# Nanobody swaps against a Deinococcus PqqD family protein

Target, a PqqD family protein from Deinococcus: MWTADPDVLITDLQDELVLMHARSAQMYRLNDVARTIWQHLPASQETLLQALLTQYEVSPEQAGADLDRLLNELSRLEMVRRT

Starting nanobody, numbered sequentially along the chain: QVQLQESGGGSVQAGGSLRLSCVASGSISSFSSVDWYRQAPGKQRELVAGIFNSGGTRYGDFVKGRFTISRDNAKNTVYLQMDSLKPEDTAVYYCAANRAISDFISPIYWGHGTQVTVSS

The predicted pose of the binder on its target:
Amino acid sequence: MWTADPDVLITDLQDELVLMHARSAQMYRLNDVARTIWQHLPASQETLLQALLTQYEVSPEQAGADLDRLLNELSRLEMVRRT
Amino acid sequence: QVQLQESGGGSVQAGGSLRLSCVASGSISSFSSVDWYRQAPGKQRELVAGIFNSGGTRYGDFVKGRFTISRDNAKNTVYLQMDSLKPEDTAVYYCAANRAISDFISPIYWGHGTQVTVSS
């Protein structure tokens, strides 16, 4: 189960999703795929995978690899937590 | 720590010109892109112009050829030339630099902003 870190703030930049961790004030721009994943939180990794497979023309293997990499990056940046 | 410093803002009459500068505390060529955004009171921050490390440029629809973004790597500076200014261009203008860390996520480094005021 993946959840958004409660200290993450969302900043609207016309047509872009930008996240900020309140403690560091560092802002990050998310691409379309990362935005899709973020908007489905909280969710299990399986639910997130299904969201990618439904919305994009991508193989399950590639979607799984991309999802793992994205979640690890968000976790390293303290934007998400795993339960 | 990345720091960006804008300059060149001020007050001008409609039809006038200003040139904004953005200087980075490191090599500007280390960023994948540098952008100018603006934010008017009560509005969301919006893209004005961007320049990629490759030299490609992009502009917000409202620019309509009036603004030109450029880069001088020797001076470590990105410029926004603003011509034919209109009162609706009144805003705080921000320099933003992007350094992609993956296909998904790009840290954004922001300057403090410079005020541009265009009077009738």

All structures and binding changes described here were computed, and none was measured.

## Round 1: Phe104Asp

Phe104Asp, in the binder's CDR3, decreased predicted affinity. The phenylalanine had lain against target Asn31 and the helical residues Val33, Asp66, Arg69 and Leu70, with a backbone hydrogen bond to Asn31. The variant could not be placed reliably, but a short, charged side chain was probably a poor cover for this partly nonpolar patch.

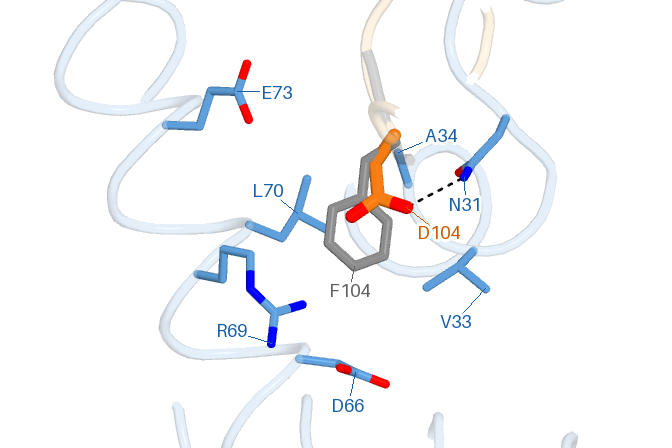
Phe104Asp near target Asn31, Val33, Asp66 and Leu70, with the old side chain gray, the new one orange and target residues blue. The close-ups each come from a single predicted structure, whose polar contacts are dashed; the discussion ignores those that don't recur across predictions.

## Round 2: Phe104Thr

With Phe104Thr, the modelled interaction got much weaker. The binding geometry was again uncertain. Threonine is uncharged, so charge could not be the whole problem at this position; like aspartate, it probably lacked the reach and nonpolar surface to replace the ring against target Leu70.

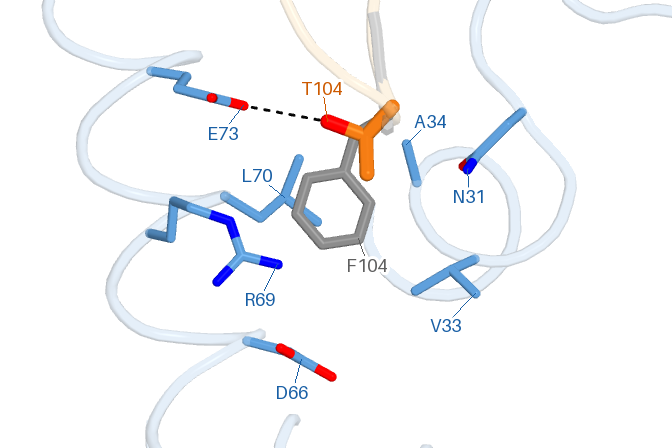
Phe104Thr beside target Asn31, Val33, Arg69 and Leu70.

## Round 3: Ile105Thr

Ile105Thr was inferior by the score. This CDR3 isoleucine had nestled among target Tyr28, Leu30, Leu70, Glu73, Leu74 and Leu77, between a strand and a helix. No dependable complex emerged for the variant. Threonine keeps the branched shape, but its hydroxyl likely suited the leucine-lined pocket poorly.

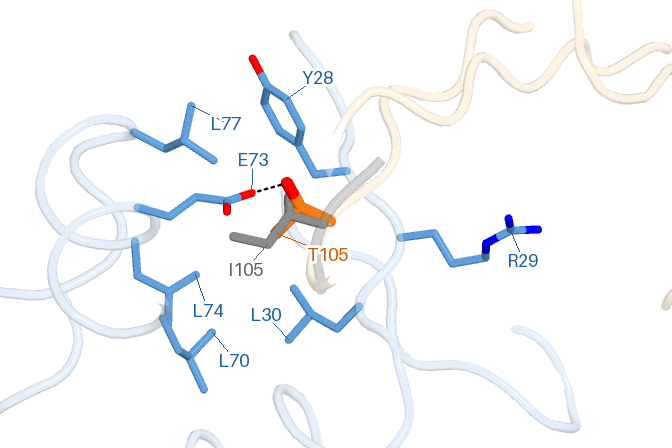
Ile105Thr among target Tyr28, Leu30, Leu70, Leu74 and Leu77.

## Round 4: Ile105Asp

Ile105Asp was predicted to be severely damaging, and its placement also remained unresolved. Occupying the isoleucine's pocket would mean stripping water from a carboxylate and setting it near target Glu73, which could explain why a charge fared worse than a hydroxyl.

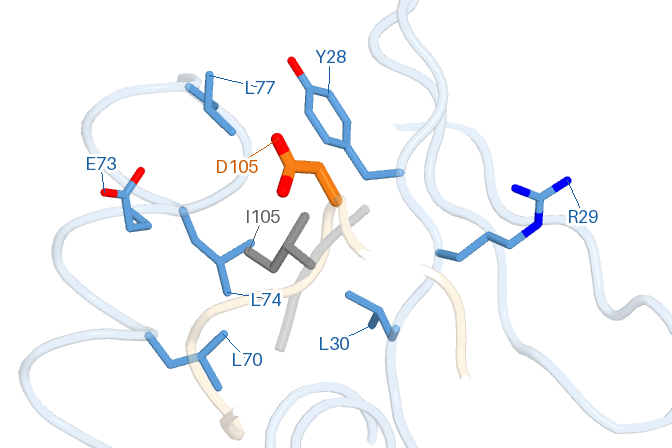
Ile105Asp with target Leu30, Leu70, Glu73 and Leu74.

## Round 5: Ile108Arg

Predicted affinity decreased sharply with Ile108Arg. The CDR3 isoleucine had rested on target Val18, Met27, Tyr28 and Arg29, while its backbone hydrogen-bonded to Gln26 and Met27. The variant had no trustworthy binding arrangement; plausibly, a long cation fitted badly on a nonpolar strand surface next to Arg29. The starting design remained the parent sequence.

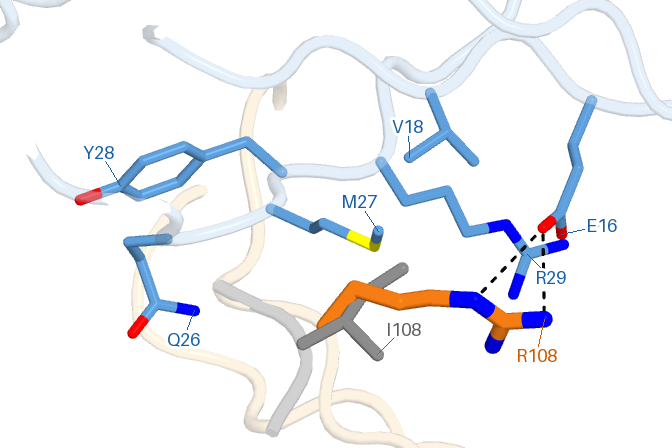
Ile108Arg against target Val18, Met27, Tyr28 and Arg29.

## Round 6: Asn98Leu

Asn98Leu, early in CDR3, was expected to give a stronger binder. A hydrogen bond to target Arg29 became a nonpolar contact with that residue, perhaps a cheaper way to bury its long side chain. Elsewhere, binder Tyr37 and Tyr109 settled against target Glu16 and Gln26 respectively, while binder Ile108 drew away from target Val18 and Arg29. Leu98 entered the parent sequence.

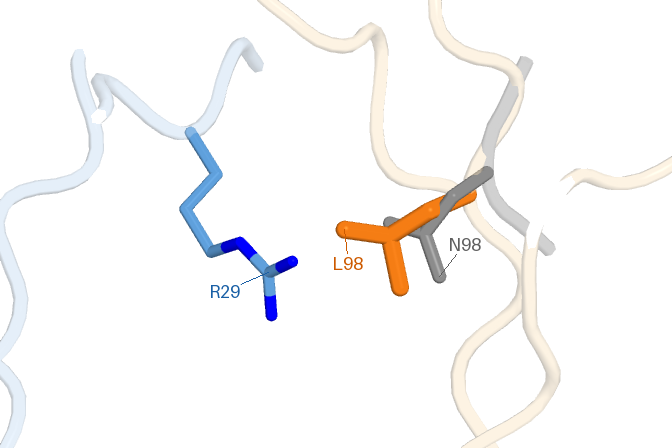
Asn98Leu next to target Arg29.

## Round 7: Pro107Met

Pro107Met was predicted to be advantageous. The CDR3 proline had touched only target Tyr28, whereas methionine also reached the loop residue Gln26, and binder Ile101 gained contact with Tyr28. The longer, flexible side chain probably covered this surface more fully, and it also restored a backbone NH. Met107 was carried forward.

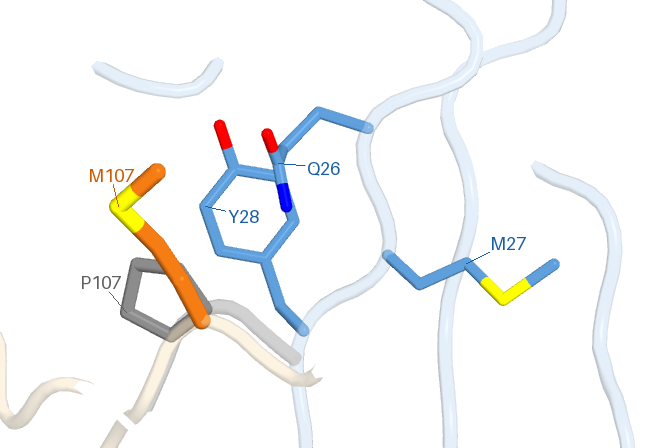
Pro107Met alongside target Gln26, Met27 and Tyr28.

## Round 8: Ser106Trp

Ser106Trp was predicted to be tolerated, with essentially no change. Like the CDR3 serine, tryptophan paired its backbone with target Arg29. Its ring added contacts with target Arg29 and Asn31, and binder Ile101 touched target Leu77, yet these brought no net benefit. Serine stayed.

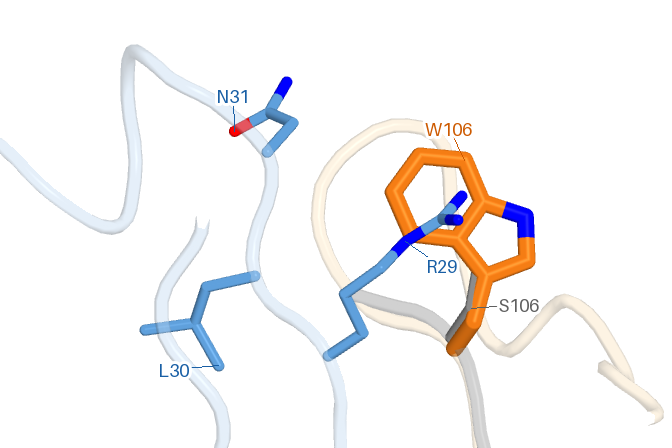
Ser106Trp by target Arg29, Leu30 and Asn31.

## Round 9: Asp103Tyr and Phe104Met

Together, Asp103Tyr and Phe104Met increased predicted affinity. Tyr103 gave up the aspartate's salt bridge to target Arg69, instead lying against Asp66 and hydrogen-bonding to it. Met104 retained the ring's contacts with target Asn31, Asp66 and Leu70, though not Val33 or Arg69. Both positions kept their backbone bonds to Asn31.

Binder Ser106 and Tyr109 gained hydrogen bonds to target Arg29 and Gln26 respectively, while binder Leu98 left Arg29 and Ile105 left target Leu77. Removing an acid near Asp66 may have helped, but neither swap could be credited alone. Both joined the parent sequence.

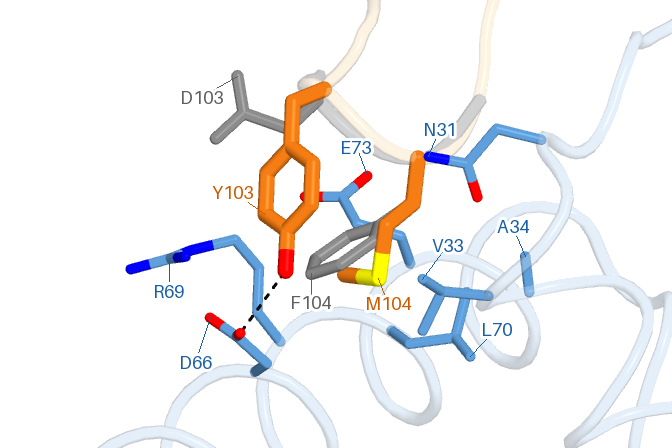
Asp103Tyr and Phe104Met facing target Asn31, Asp66, Arg69 and Leu70.

## Round 10: Ile101Leu

Ile101Leu left the modelled interaction about as strong as before. Both isomers touched target Tyr28 and Glu73, and binder Trp110 picked up target Met27. The branching of this CDR3 side chain seemed to matter little, and Ile101 was retained.

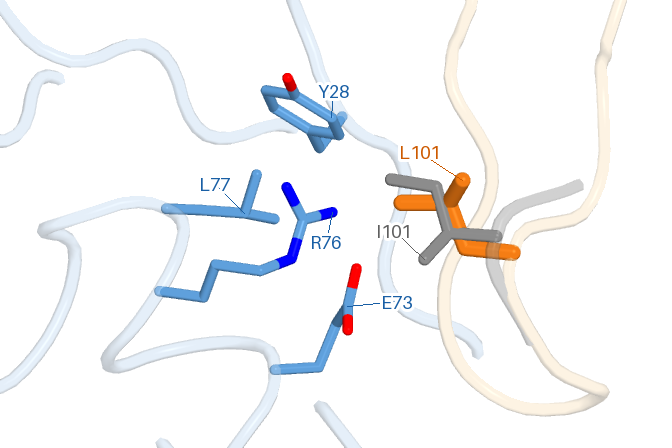
Ile101Leu near target Tyr28, Glu73 and Leu77.

## Round 11: Ser106Met

Ser106Met was far inferior by the score. The backbone pairing with target Arg29 survived, but serine's additional hydrogen bond to it disappeared. Binder Tyr109 lost target Gln26 and binder Met104 shifted from target Asp66 to Arg69, while binder Asp35 formed a salt bridge with Arg29 and Leu98 touched it again. Bulk alone was an unlikely cause, since tryptophan had been tolerated in an earlier parent sequence. The wider rearrangement may have mattered, and the swap was dropped.

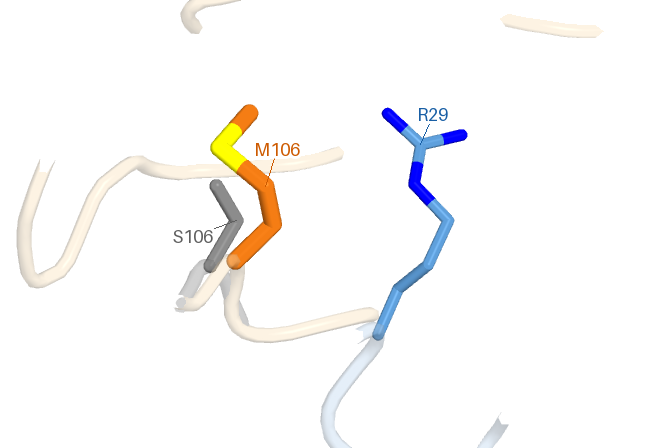
Ser106Met beside target Arg29.

## Round 12: Met107Ala and Ile108Phe

Combining Met107Ala with Ile108Phe was expected to give a much weaker binder. Alanine kept target Tyr28 but fell short of Gln26. Phenylalanine stayed on target Met27, traded Tyr28 and Arg29 for Leu13 and Val18, and added a backbone bond to Gln26. Hydrogen bonds from binder Ser106 to Arg29 and Tyr109 to Gln26 were lost. Either the shortened side chain or the redirected one could have been responsible, and neither was kept.

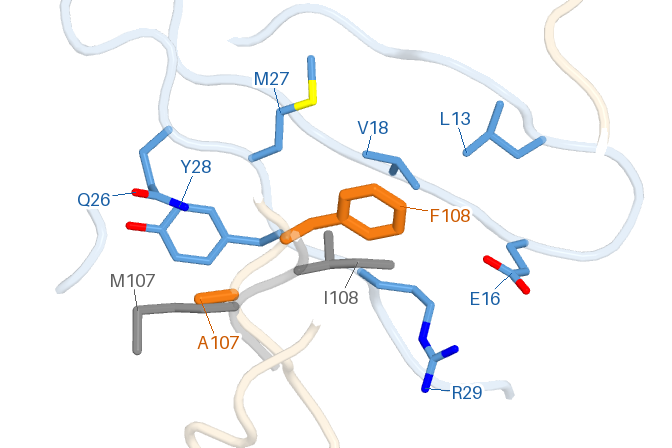
Met107Ala and Ile108Phe with target Leu13, Val18, Gln26, Met27 and Tyr28.

## Round 13: Tyr103Glu and Met104Phe

The modelled interaction got weaker with Tyr103Glu and Met104Phe. Glutamate restored a salt bridge to target Arg69, but put a negative charge near Asp66, where tyrosine had made a hydrogen bond. Phenylalanine regained target Val33, while binder Tyr109 lost its hydrogen bond to target Gln26. The pair resembled the residues replaced in round 9, and repulsion from Asp66 was a plausible, though not isolated, cause. The parent sequence stood.

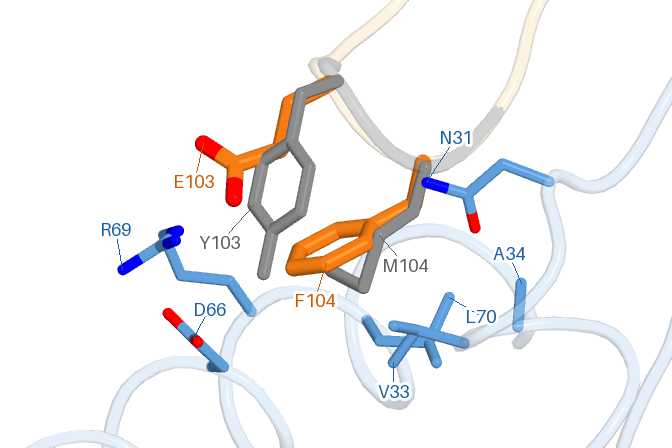
Tyr103Glu and Met104Phe near target Val33, Asp66, Arg69 and Leu70.

## Round 14: Met104Asp and Met107Pro

Met104Asp with Met107Pro greatly decreased predicted affinity. Aspartate hydrogen-bonded to target Asn31 and formed a salt bridge with Arg69, but abandoned methionine's contacts with Asp66 and Leu70. Proline kept target Tyr28 and lost Gln26. The new polar bonds apparently could not offset the reduced coverage at these sites, and the pair was discarded.

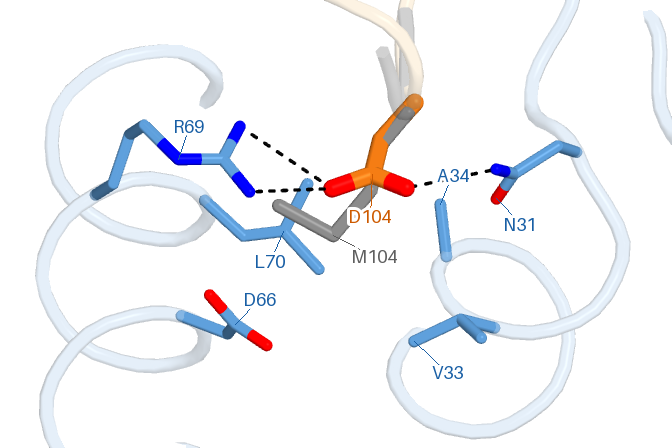
Met104Asp among target Asn31, Asp66, Arg69 and Leu70.

## Round 15: Met107Leu and Tyr109Leu

Met107Leu and Tyr109Leu were jointly predicted to be highly damaging. Leu107 touched target Gln26 and Tyr28 just as methionine had. At the end of CDR3, Tyr109 had leaned on Gln26 and hydrogen-bonded to it, whereas Leu109 made no lasting contact. That pointed toward the missing tyrosine, although a poorer fit at 107 could not be excluded. Both swaps were set aside.

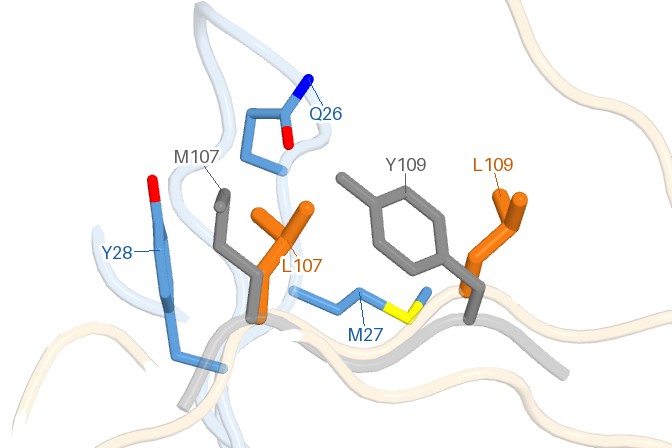
Met107Leu and Tyr109Leu by target Gln26, Met27 and Tyr28.

## Round 16: Met107Pro

On its own, Met107Pro made the modelled interaction much weaker. Proline again touched target Tyr28 without reaching Gln26. Binder Ile105 also lost target Leu74, and Ser106 lost its additional hydrogen bond to target Arg29. This supported the reading of round 7 and showed that proline could by itself account for a large loss like that in round 14. Met107 remained.

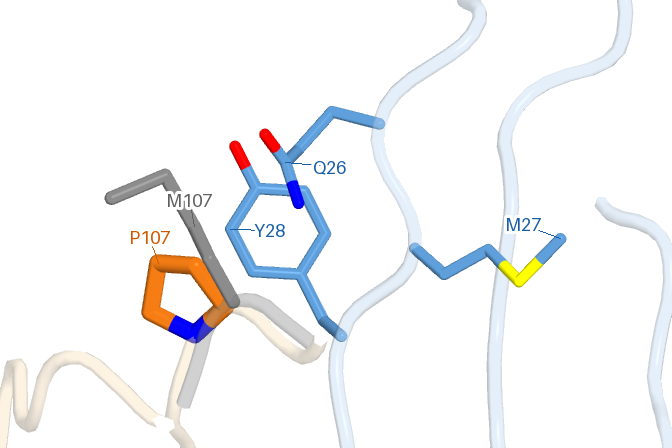
Met107Pro against target Gln26 and Tyr28.

## Round 17: Met104Gly and Met107Tyr

The variant carrying Met104Gly and Met107Tyr was expected to be a far weaker binder. Glycine preserved only the backbone bond to target Asn31, leaving Asp66 and Leu70 uncovered, while Tyr107 still touched target Gln26 and Tyr28. Binder Tyr103 lost its bond to Asn31, Ile105 lost target Leu30, and Tyr109 lost its bond to Gln26. An emptied site at 104 fitted the earlier results with small residues, but Tyr107 may have contributed. Neither was adopted.

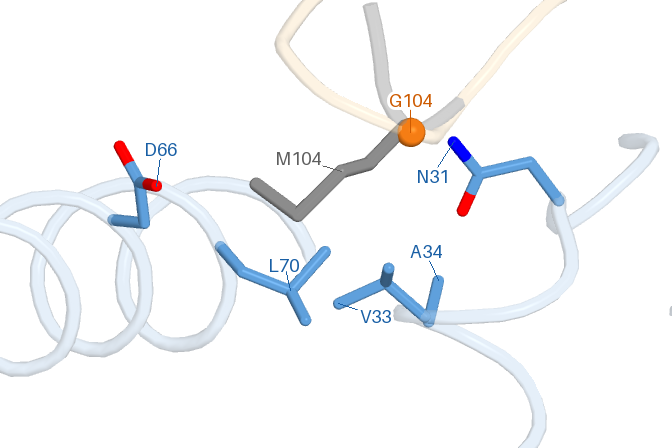
Met104Gly facing target Asn31, Val33, Asp66 and Leu70.

## Round 18: Tyr103His

Predicted affinity was essentially unchanged by Tyr103His. Histidine kept the backbone bond to target Asn31 but lost tyrosine's contacts with Asp66, while binder Met104 gained target Val33 and Trp110 gained target Met27. The bond to Asp66 thus seemed dispensable, and simply avoiding an acid here may have mattered more. Tyr103 was kept.

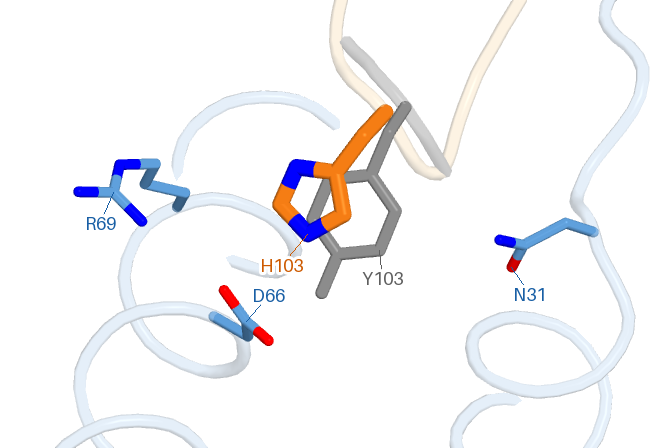
Tyr103His near target Asn31, Asp66 and Arg69.

## Round 19: Ser106Gly

Ser106Gly was about equal to the parent sequence by the score. Glycine maintained the backbone pairing with target Arg29 without serine's additional bond. Binder Leu98, Ile108 and Trp110 gained target Arg29, Val18 and Met27 respectively, while Ile105 lost target Leu74. Losing the hydroxyl therefore seemed insufficient to explain round 11, whose cause stayed unclear. Ser106 was retained.

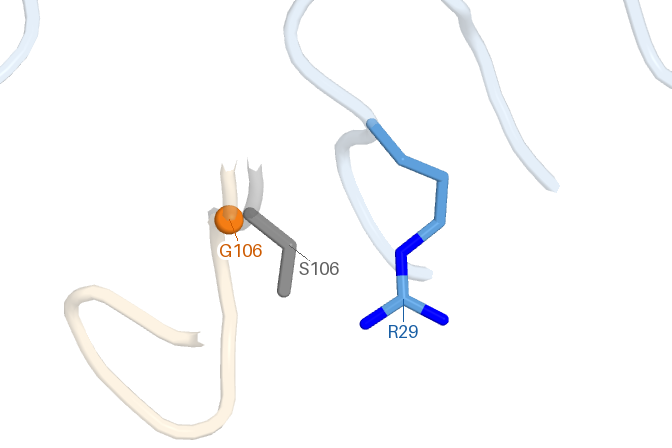
Ser106Gly next to target Arg29.

## The final design and what the target favors

The best design carried Asn98Leu, Asp103Tyr, Phe104Met and Pro107Met. Its interface was modelled with confidence, and it was expected to be a much stronger binder than the starting nanobody.

Final sequence: QVQLQESGGGSVQAGGSLRLSCVASGSISSFSSVDWYRQAPGKQRELVAGIFNSGGTRYGDFVKGRFTISRDNAKNTVYLQMDSLKPEDTAVYYCAALRAISYMISMIYWGHGTQVTVSS

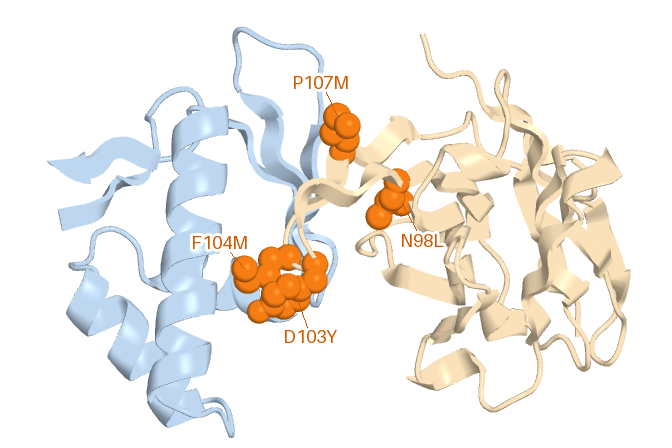
The final complex, with the target pale blue, the binder pale orange and side chains that differ from the start as orange spheres.

The predictions favored a CDR3 laid along the target's strand, with binder positions 104, 106 and 108 pairing through their backbones with target Asn31, Arg29 and Met27. Nonpolar side chains anchored it: methionine or phenylalanine at 104 over target Leu70, isoleucine at 105 among Tyr28, Leu30, Leu70 and Leu74, and isoleucine at 108 on Met27. Methionine at 107 spanned target Gln26 and Tyr28, and binder Tyr109 probably helped hold Gln26.

Leucine was preferred to asparagine at binder position 98, although it made no direct contact in the final model. There was more freedom at 101 (isoleucine or leucine), 103 (tyrosine or histidine) and 106 (serine, glycine or, in an earlier parent sequence, tryptophan).

The predictions argued against small polar or acidic residues at 104 and 105, arginine at 108, proline at 107, methionine at 106 and, less certainly, an acid at 103. Overall, they favored preserving the backbone pairing and covering the target's nonpolar patches; no variant that gained a salt bridge to target Arg29 or Arg69 came out ahead.